A nanobody against a bacterial four-helix bundle protein

A glutamate projected from one helix of the target, a bacterial four-helix bundle protein, setting a negative charge just one turn from a nonpolar patch of alanine and methionine. The starting nanobody lay across this helix and a second one.

Target sequence: MRKDKLSEQSMNFSIAIIGLVKELKTKKESIICSQIGRSGTSIGANIREAQYAHGKADFIAKLQIALKESNETGYWLELLCKTKYINETQYKELDAMCTSLRVMLISSVNTAKEKQGGAEK

Starting nanobody: EVQLLESGGGEVQPGGSLRLSCAASGSTSGILLMSWYRQAPGKQREWVSTIVPNGVTRYAESVKGRFTISRDNAKNTLYLQMSSLRAEDTAVYYCARLYTTRSDPGRLRRYWGQGTLVTVKP

A model of the two together, with the target as the first chain:
Amino acid sequence: MRKDKLSEQSMNFSIAIIGLVKELKTKKESIICSQIGRSGTSIGANIREAQYAHGKADFIAKLQIALKESNETGYWLELLCKTKYINETQYKELDAMCTSLRVMLISSVNTAKEKQGGAEK
Amino acid sequence: EVQLLESGGGEVQPGGSLRLSCAASGSTSGILLMSWYRQAPGKQREWVSTIVPNGVTRYAESVKGRFTISRDNAKNTLYLQMSSLRAEDTAVYYCARLYTTRSDPGRLRRYWGQGTLVTVKP
């Protein structure tokens, strides 16, 4: 599968994360704000790095980094909700976008591993 | 701009079912997700469900297991299948799209339909 949807949606998610970071700053939250700003935007950054990978193994490695960042971002979103800095609506919507990226990343990694002819999954 | 038009509302008995539709006209560029909201008389607008482009869904606890959000990309239409309806589901239901703009990329905007009324009668 082409990766243009993954690049587009990861950019849209990064933009949503920047919006969230701006909101958190008005609420004087700065600890989680810094962490989610880094992890949330790193998803798209690593997807972009994968586009310039030097071979299939490098490509998989970059997508796996993006995947780890998506898991970390999910944790920060849950923490923000449980500490009431964002409400359930914000959490569920952002979590849905983050999960969408995670699902696409898993699919892309699996496809790349199949074409590599070695390890599966 | 995008126009959203809800339909499918009406009166139904408790335990009944309805399927809401939201037809959209216009570009899907920049769309992050699509959602259903509802507003009962005298209450604040309440989130119901969300679907993102690749099909991941989320639901408010009050409707989980009873409502199903879906979309038809070819028709640019969002759906809400409602079942096991209760009196507390009576509300005007709105569809919404969340998007970003290129001119202010850190700003999220939500475009709303005009709503369709669902009434669950005793």

All structures were modelled, and every effect on binding was calculated rather than measured. Residues are numbered sequentially along each chain, not by an antibody convention.

The glutamate, target E93, was surrounded by binder L33, S35, Y37, T50 and R110. The binder's CDR2 loop covered target A96 to S100, while CDR3 reached target I15 and A16. Each mutant carried a substitution in the binder and was compared with the best design so far, from which it was made.

S35H replaced a CDR1 serine that hydrogen-bonded to target E93. The mutant came out far behind in the prediction and could not be placed reliably on the target. An imidazole ring was probably too bulky for the crowded surroundings of the glutamate.

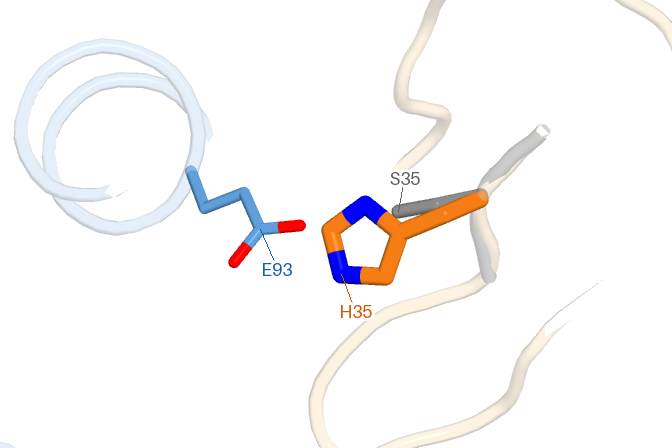
S35H laid onto the earlier pose beside target E93, with the old side chain gray, the new one orange and the target blue. The close-ups each come from a single predicted structure, whose polar contacts are dashed; the description keeps to bonds found in a majority of the models.

V56I enlarged a CDR2 valine that rested against target A96, T99 and S100. Predicted affinity was essentially unchanged, and valine was kept. Isoleucine touched the same residues, while binder Y37 lost its contact with target T89 and binder N54 its hydrogen bond to the target S100 backbone. The extra carbon seemed to be tolerated without adding anything.

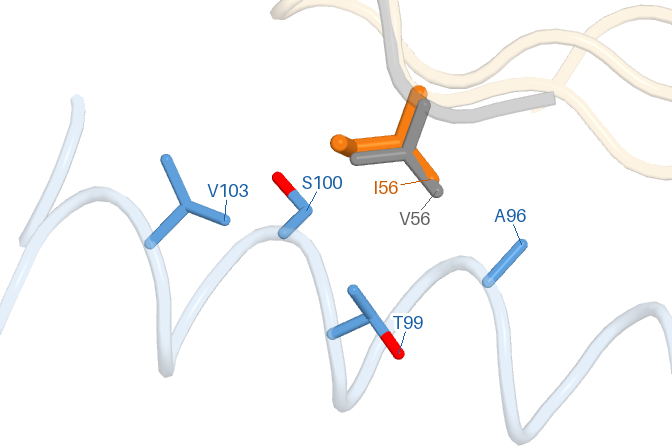
V56I with target A96, T99, S100 and V103.

V56T gave the same valine, over target A96, T99 and S100, a hydroxyl in place of a methyl group. The calculation disfavored it, and the binding geometry became uncertain. Since threonine has nearly the shape of valine and isoleucine was tolerated, nonpolar character appeared to matter more here than exact size.

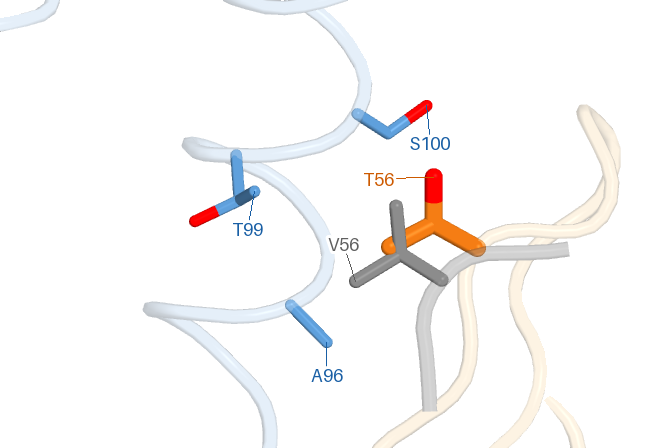
V56T with target A96, T99 and S100.

In CDR3, R110W exchanged the arginine that formed a salt bridge with target E93 for tryptophan. Predicted affinity fell sharply, and no dependable model of the complex emerged. The substitution probably deprived the glutamate of its counter-charge while pressing a large, rigid ring toward it.

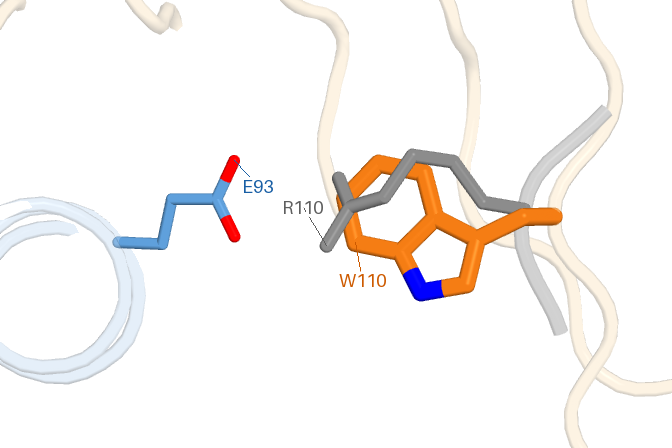
R110W laid onto the earlier pose, with target E93.

G106F added an aromatic ring at a CDR3 glycine that only grazed target I18, G19 and K22. It was predicted to weaken binding greatly. The mutant had no well-defined position on the target, perhaps because the loop passed too close to the helix to admit a ring.

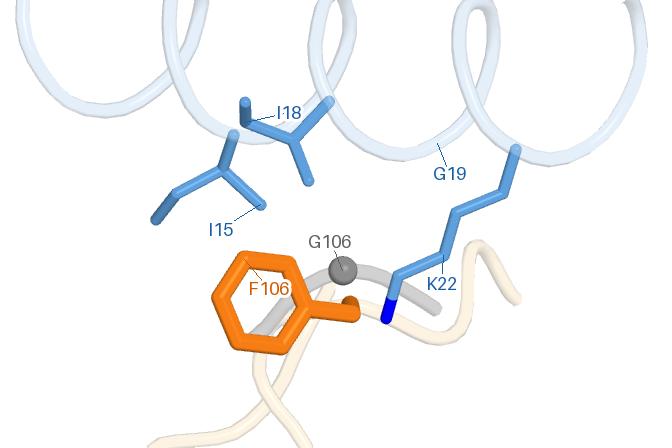
G106F with target I15, I18, G19 and K22.

G106L put an aliphatic side chain on the same glycine, near target I18, G19 and K22. The modelled interface deteriorated, though less than with phenylalanine. Leucine packed against target I15, but binder T100 lost its own contact there, and binder L32 parted from target M97. Both results suggested that the loop depended on the small size or backbone freedom of glycine.

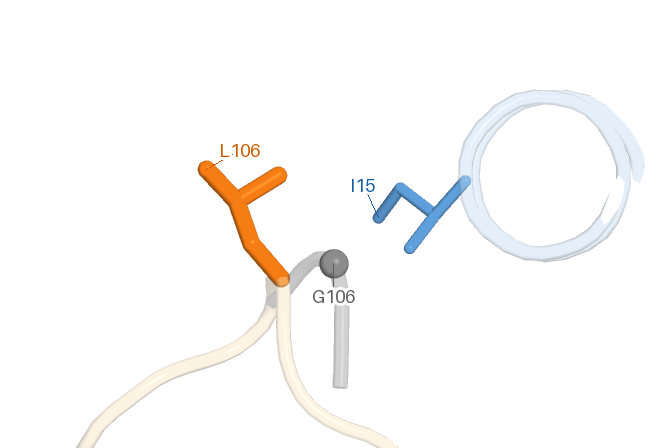
G106L with target I15, the earlier binder laid onto the new pose.

T100K lengthened a CDR3 residue that leaned on target I15 and gave it a positive charge. This mutant came out ahead in the prediction and became the best design so far. The lysine lay against target N12 and hydrogen-bonded to it. Its reach probably let it supply both packing and a donor to an amide that threonine had not engaged.

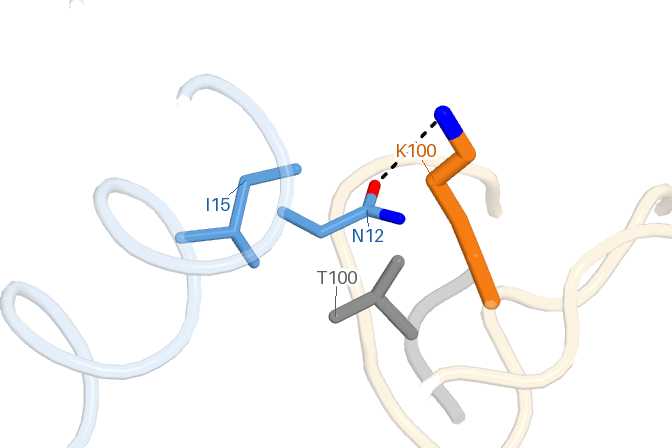
T100K with target N12 and I15.

V52I added a carbon to the CDR2 valine seated on target A96 and M97. The calculation strongly disfavored the change. Isoleucine retained both contacts, and the only loss was the packing of binder R58 against target K92. A tight fit was one possibility, but the contacts did not explain so large an effect.

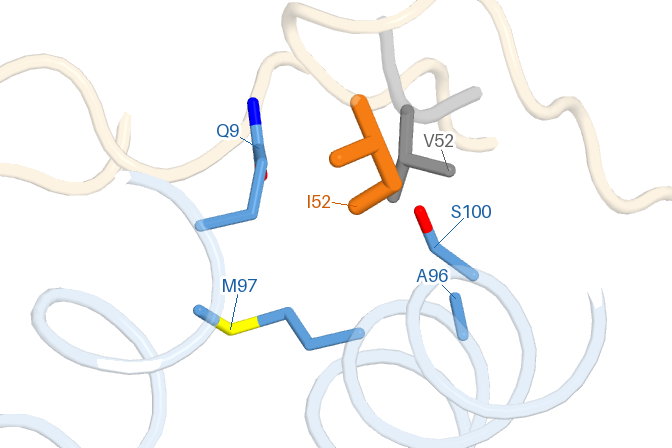
V52I with target Q9, A96, M97 and S100.

P53N replaced the neighboring CDR2 proline, which made only glancing contact with target Q9. Predicted affinity rose markedly, and the substitution was carried forward with T100K. Asparagine hydrogen-bonded to target Q9, and binder V52, N54 and V56 gained packing against target S100, Q9 and V103, respectively. Binder S35 and Y37 gave up their hydrogen bonds to target E93, and Y37 also left target T89. The new polar group and release from the proline ring may together have seated CDR2 well enough to outweigh those losses.

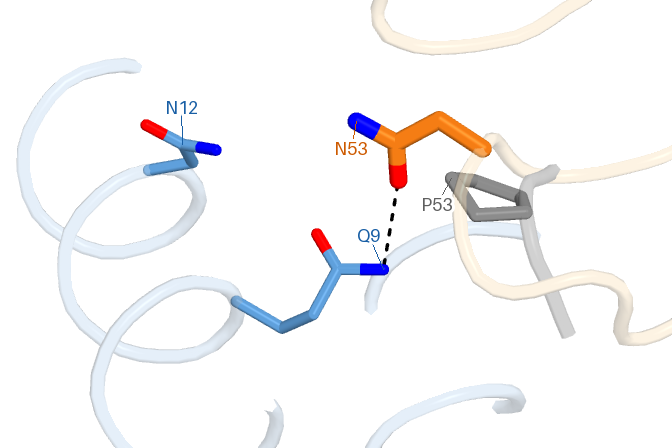
P53N with target Q9 and N12.

L33R introduced a positive charge at the CDR1 leucine that packed against target E93 and M97. The mutant fell far behind in the prediction, with no trustworthy bound arrangement. Despite the nearby glutamate, arginine was probably too long and polar for a place occupied by compact hydrocarbon.

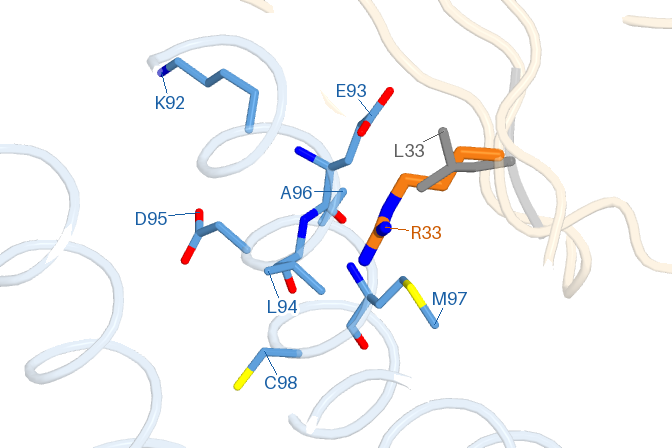
L33R laid onto the earlier pose, with target K92 through C98.

V52Y placed a phenol ring where the CDR2 valine now touched target A96 and S100. Predicted affinity dropped steeply, and the binder's placement was left unresolved. Taken with V52I, this implied little room for anything larger than valine against the helix.

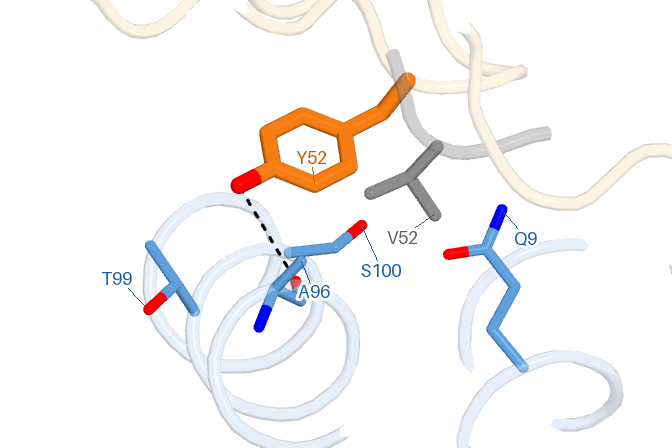
V52Y with target Q9, A96, T99 and S100.

R58N shortened a CDR2 arginine that formed a salt bridge with target D95 and both packed against and hydrogen-bonded to target T99. The substitution was predicted to weaken binding severely, and it yielded no reliable complex. Asparagine can form hydrogen bonds, but presumably lacked the length and charge to serve these partners.

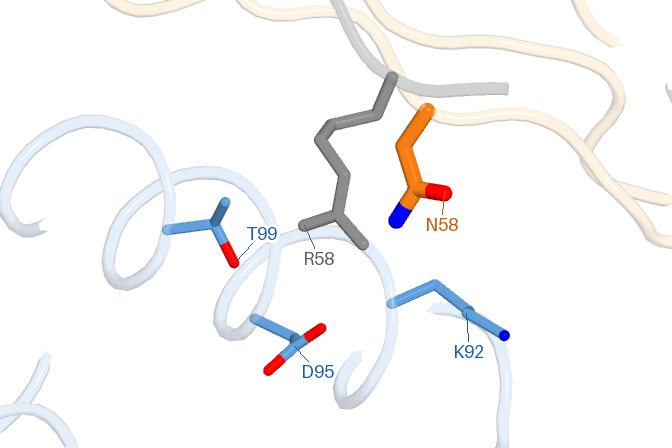
R58N with target K92, D95 and T99.

L33G removed the CDR1 side chain lying against target E93 and M97. It was heavily disfavored by the calculation, which found no convincing orientation for the binder. Glycine probably left a cavity and loosened the backbone. Alongside L33R, the result pointed to a need for nonpolar bulk at this position.

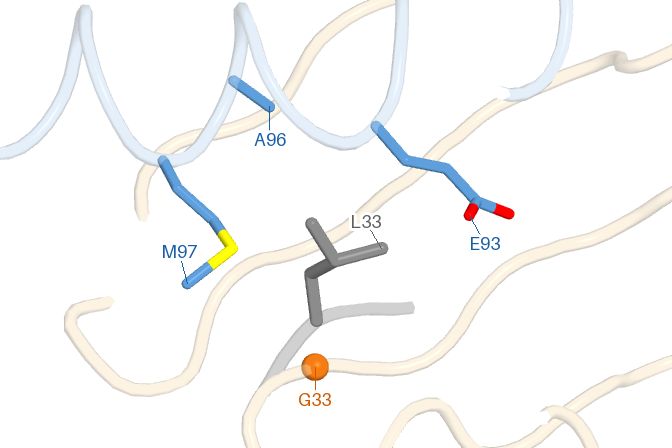
L33G with target E93, A96 and M97.

P105E put an acidic residue in place of a CDR3 proline that brushed target I15. The modelled interface deteriorated greatly. The glutamate found no lasting partner, and the binder shifted. Its S35 and Y37 regained hydrogen bonds to target E93 and its W47 met target T89, but its N53 and N54 lost target Q9 and its V56 lost target V103. Proline may have held CDR3 in a shape that supported the previous orientation.

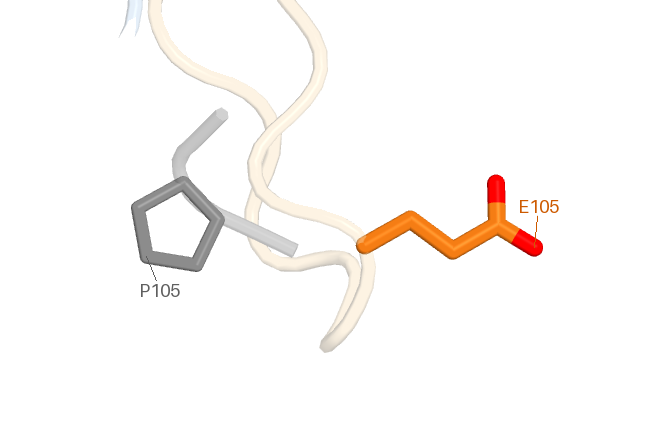
P105E, with the earlier binder laid onto the new pose and no target residue near enough to draw.

T101G stripped the side chain from a CDR3 threonine that had no persistent contact with the target. The calculation favored this mutant, making it the best design so far. Glycine had no steady contact either, but binder D104 gained a salt bridge with target K22. Meanwhile binder N53 lost its hydrogen bond to target Q9, and binder R58 its polar links to target D95 and T99. The benefit was probably indirect, with a more flexible backbone letting the aspartate approach the lysine.

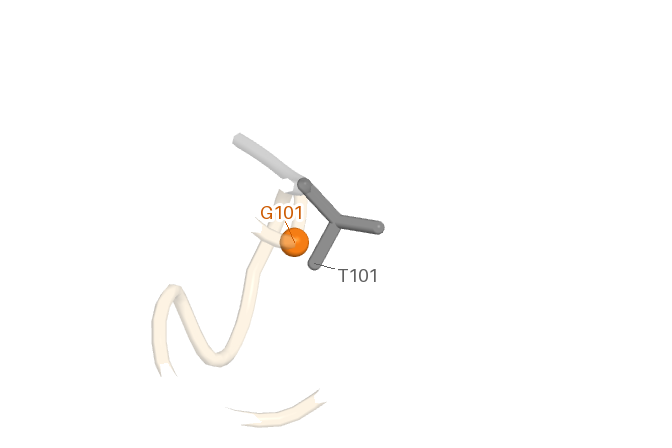
T101G, with no target residue near enough to draw.

D104R reversed the charge of the CDR3 aspartate paired with target K22. Predicted affinity fell. Arginine made no stable contact, and binder K100 lost both its hydrogen bond and its packing with target N12. Replacing attraction to the target lysine with repulsion may have disturbed the rest of the loop.

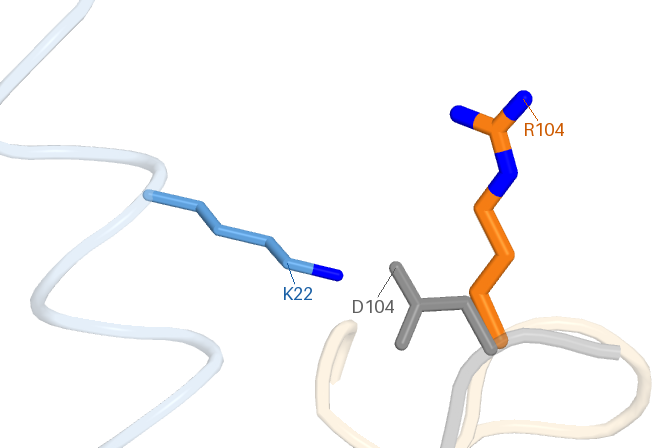
D104R with target K22.

L32S exchanged the CDR1 leucine spanning target N12 and M97 for a small polar residue. The mutant came out far behind in the prediction. Serine hydrogen-bonded to target N12, but the binder moved. Its S35 and Y37 again bonded to target E93 and its W47 touched target T89, while its T50 left target A96 and its N54 left target Q9 and M104. The hydrogen bonds apparently could not replace a nonpolar bridge between the helices.

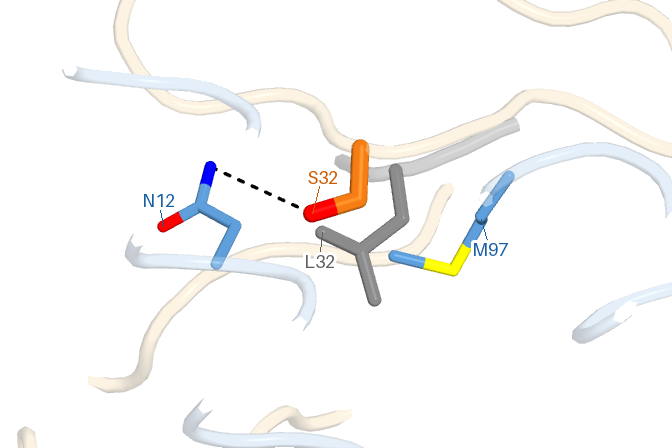
L32S with target N12 and M97.

The best design overall was P53N+T100K+T101G, which came out far ahead of the starting nanobody in the prediction and had a confidently modelled interface.

Final sequence: EVQLLESGGGEVQPGGSLRLSCAASGSTSGILLMSWYRQAPGKQREWVSTIVNNGVTRYAESVKGRFTISRDNAKNTLYLQMSSLRAEDTAVYYCARLYKGRSDPGRLRRYWGQGTLVTVKP

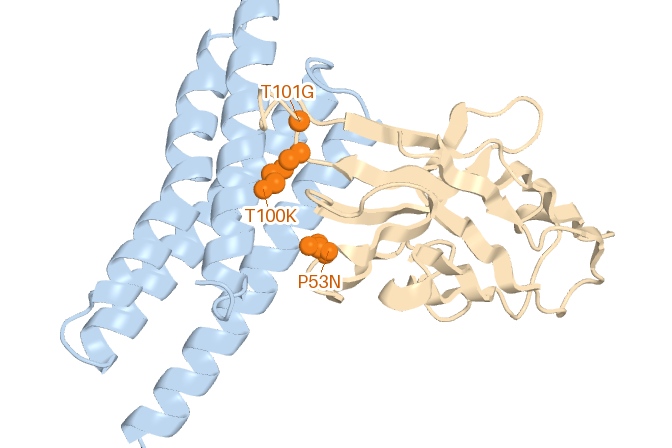
The final complex, with the target pale blue, the binder pale orange and the P53N+T100K+T101G positions as orange spheres.

Against this target, the predictions favored a closely fitted nonpolar center: binder L32 and L33 on target M97, and binder V52 and V56 along target A96 and S100. Around it they favored complementary polar groups, with binder R110 paired with target E93, binder D104 with target K22, and binder K100 hydrogen-bonded to target N12. Asparagine at binder position 53 and arginine at 58 were also preferred, although their polar bonds did not persist in the final model. In CDR3, G101, P105 and G106 seemed to contribute through loop shape.

The predictions argued against extra bulk at binder positions 35, 52 and 106, against polar or very small replacements for the central leucines, against a hydroxyl at 56, and against removing or reversing the charges at 58, 104 and 110. Hydrogen bonds from binder S35 and Y37 to target E93 proved dispensable in the models, and regaining them did not make up for lost packing elsewhere.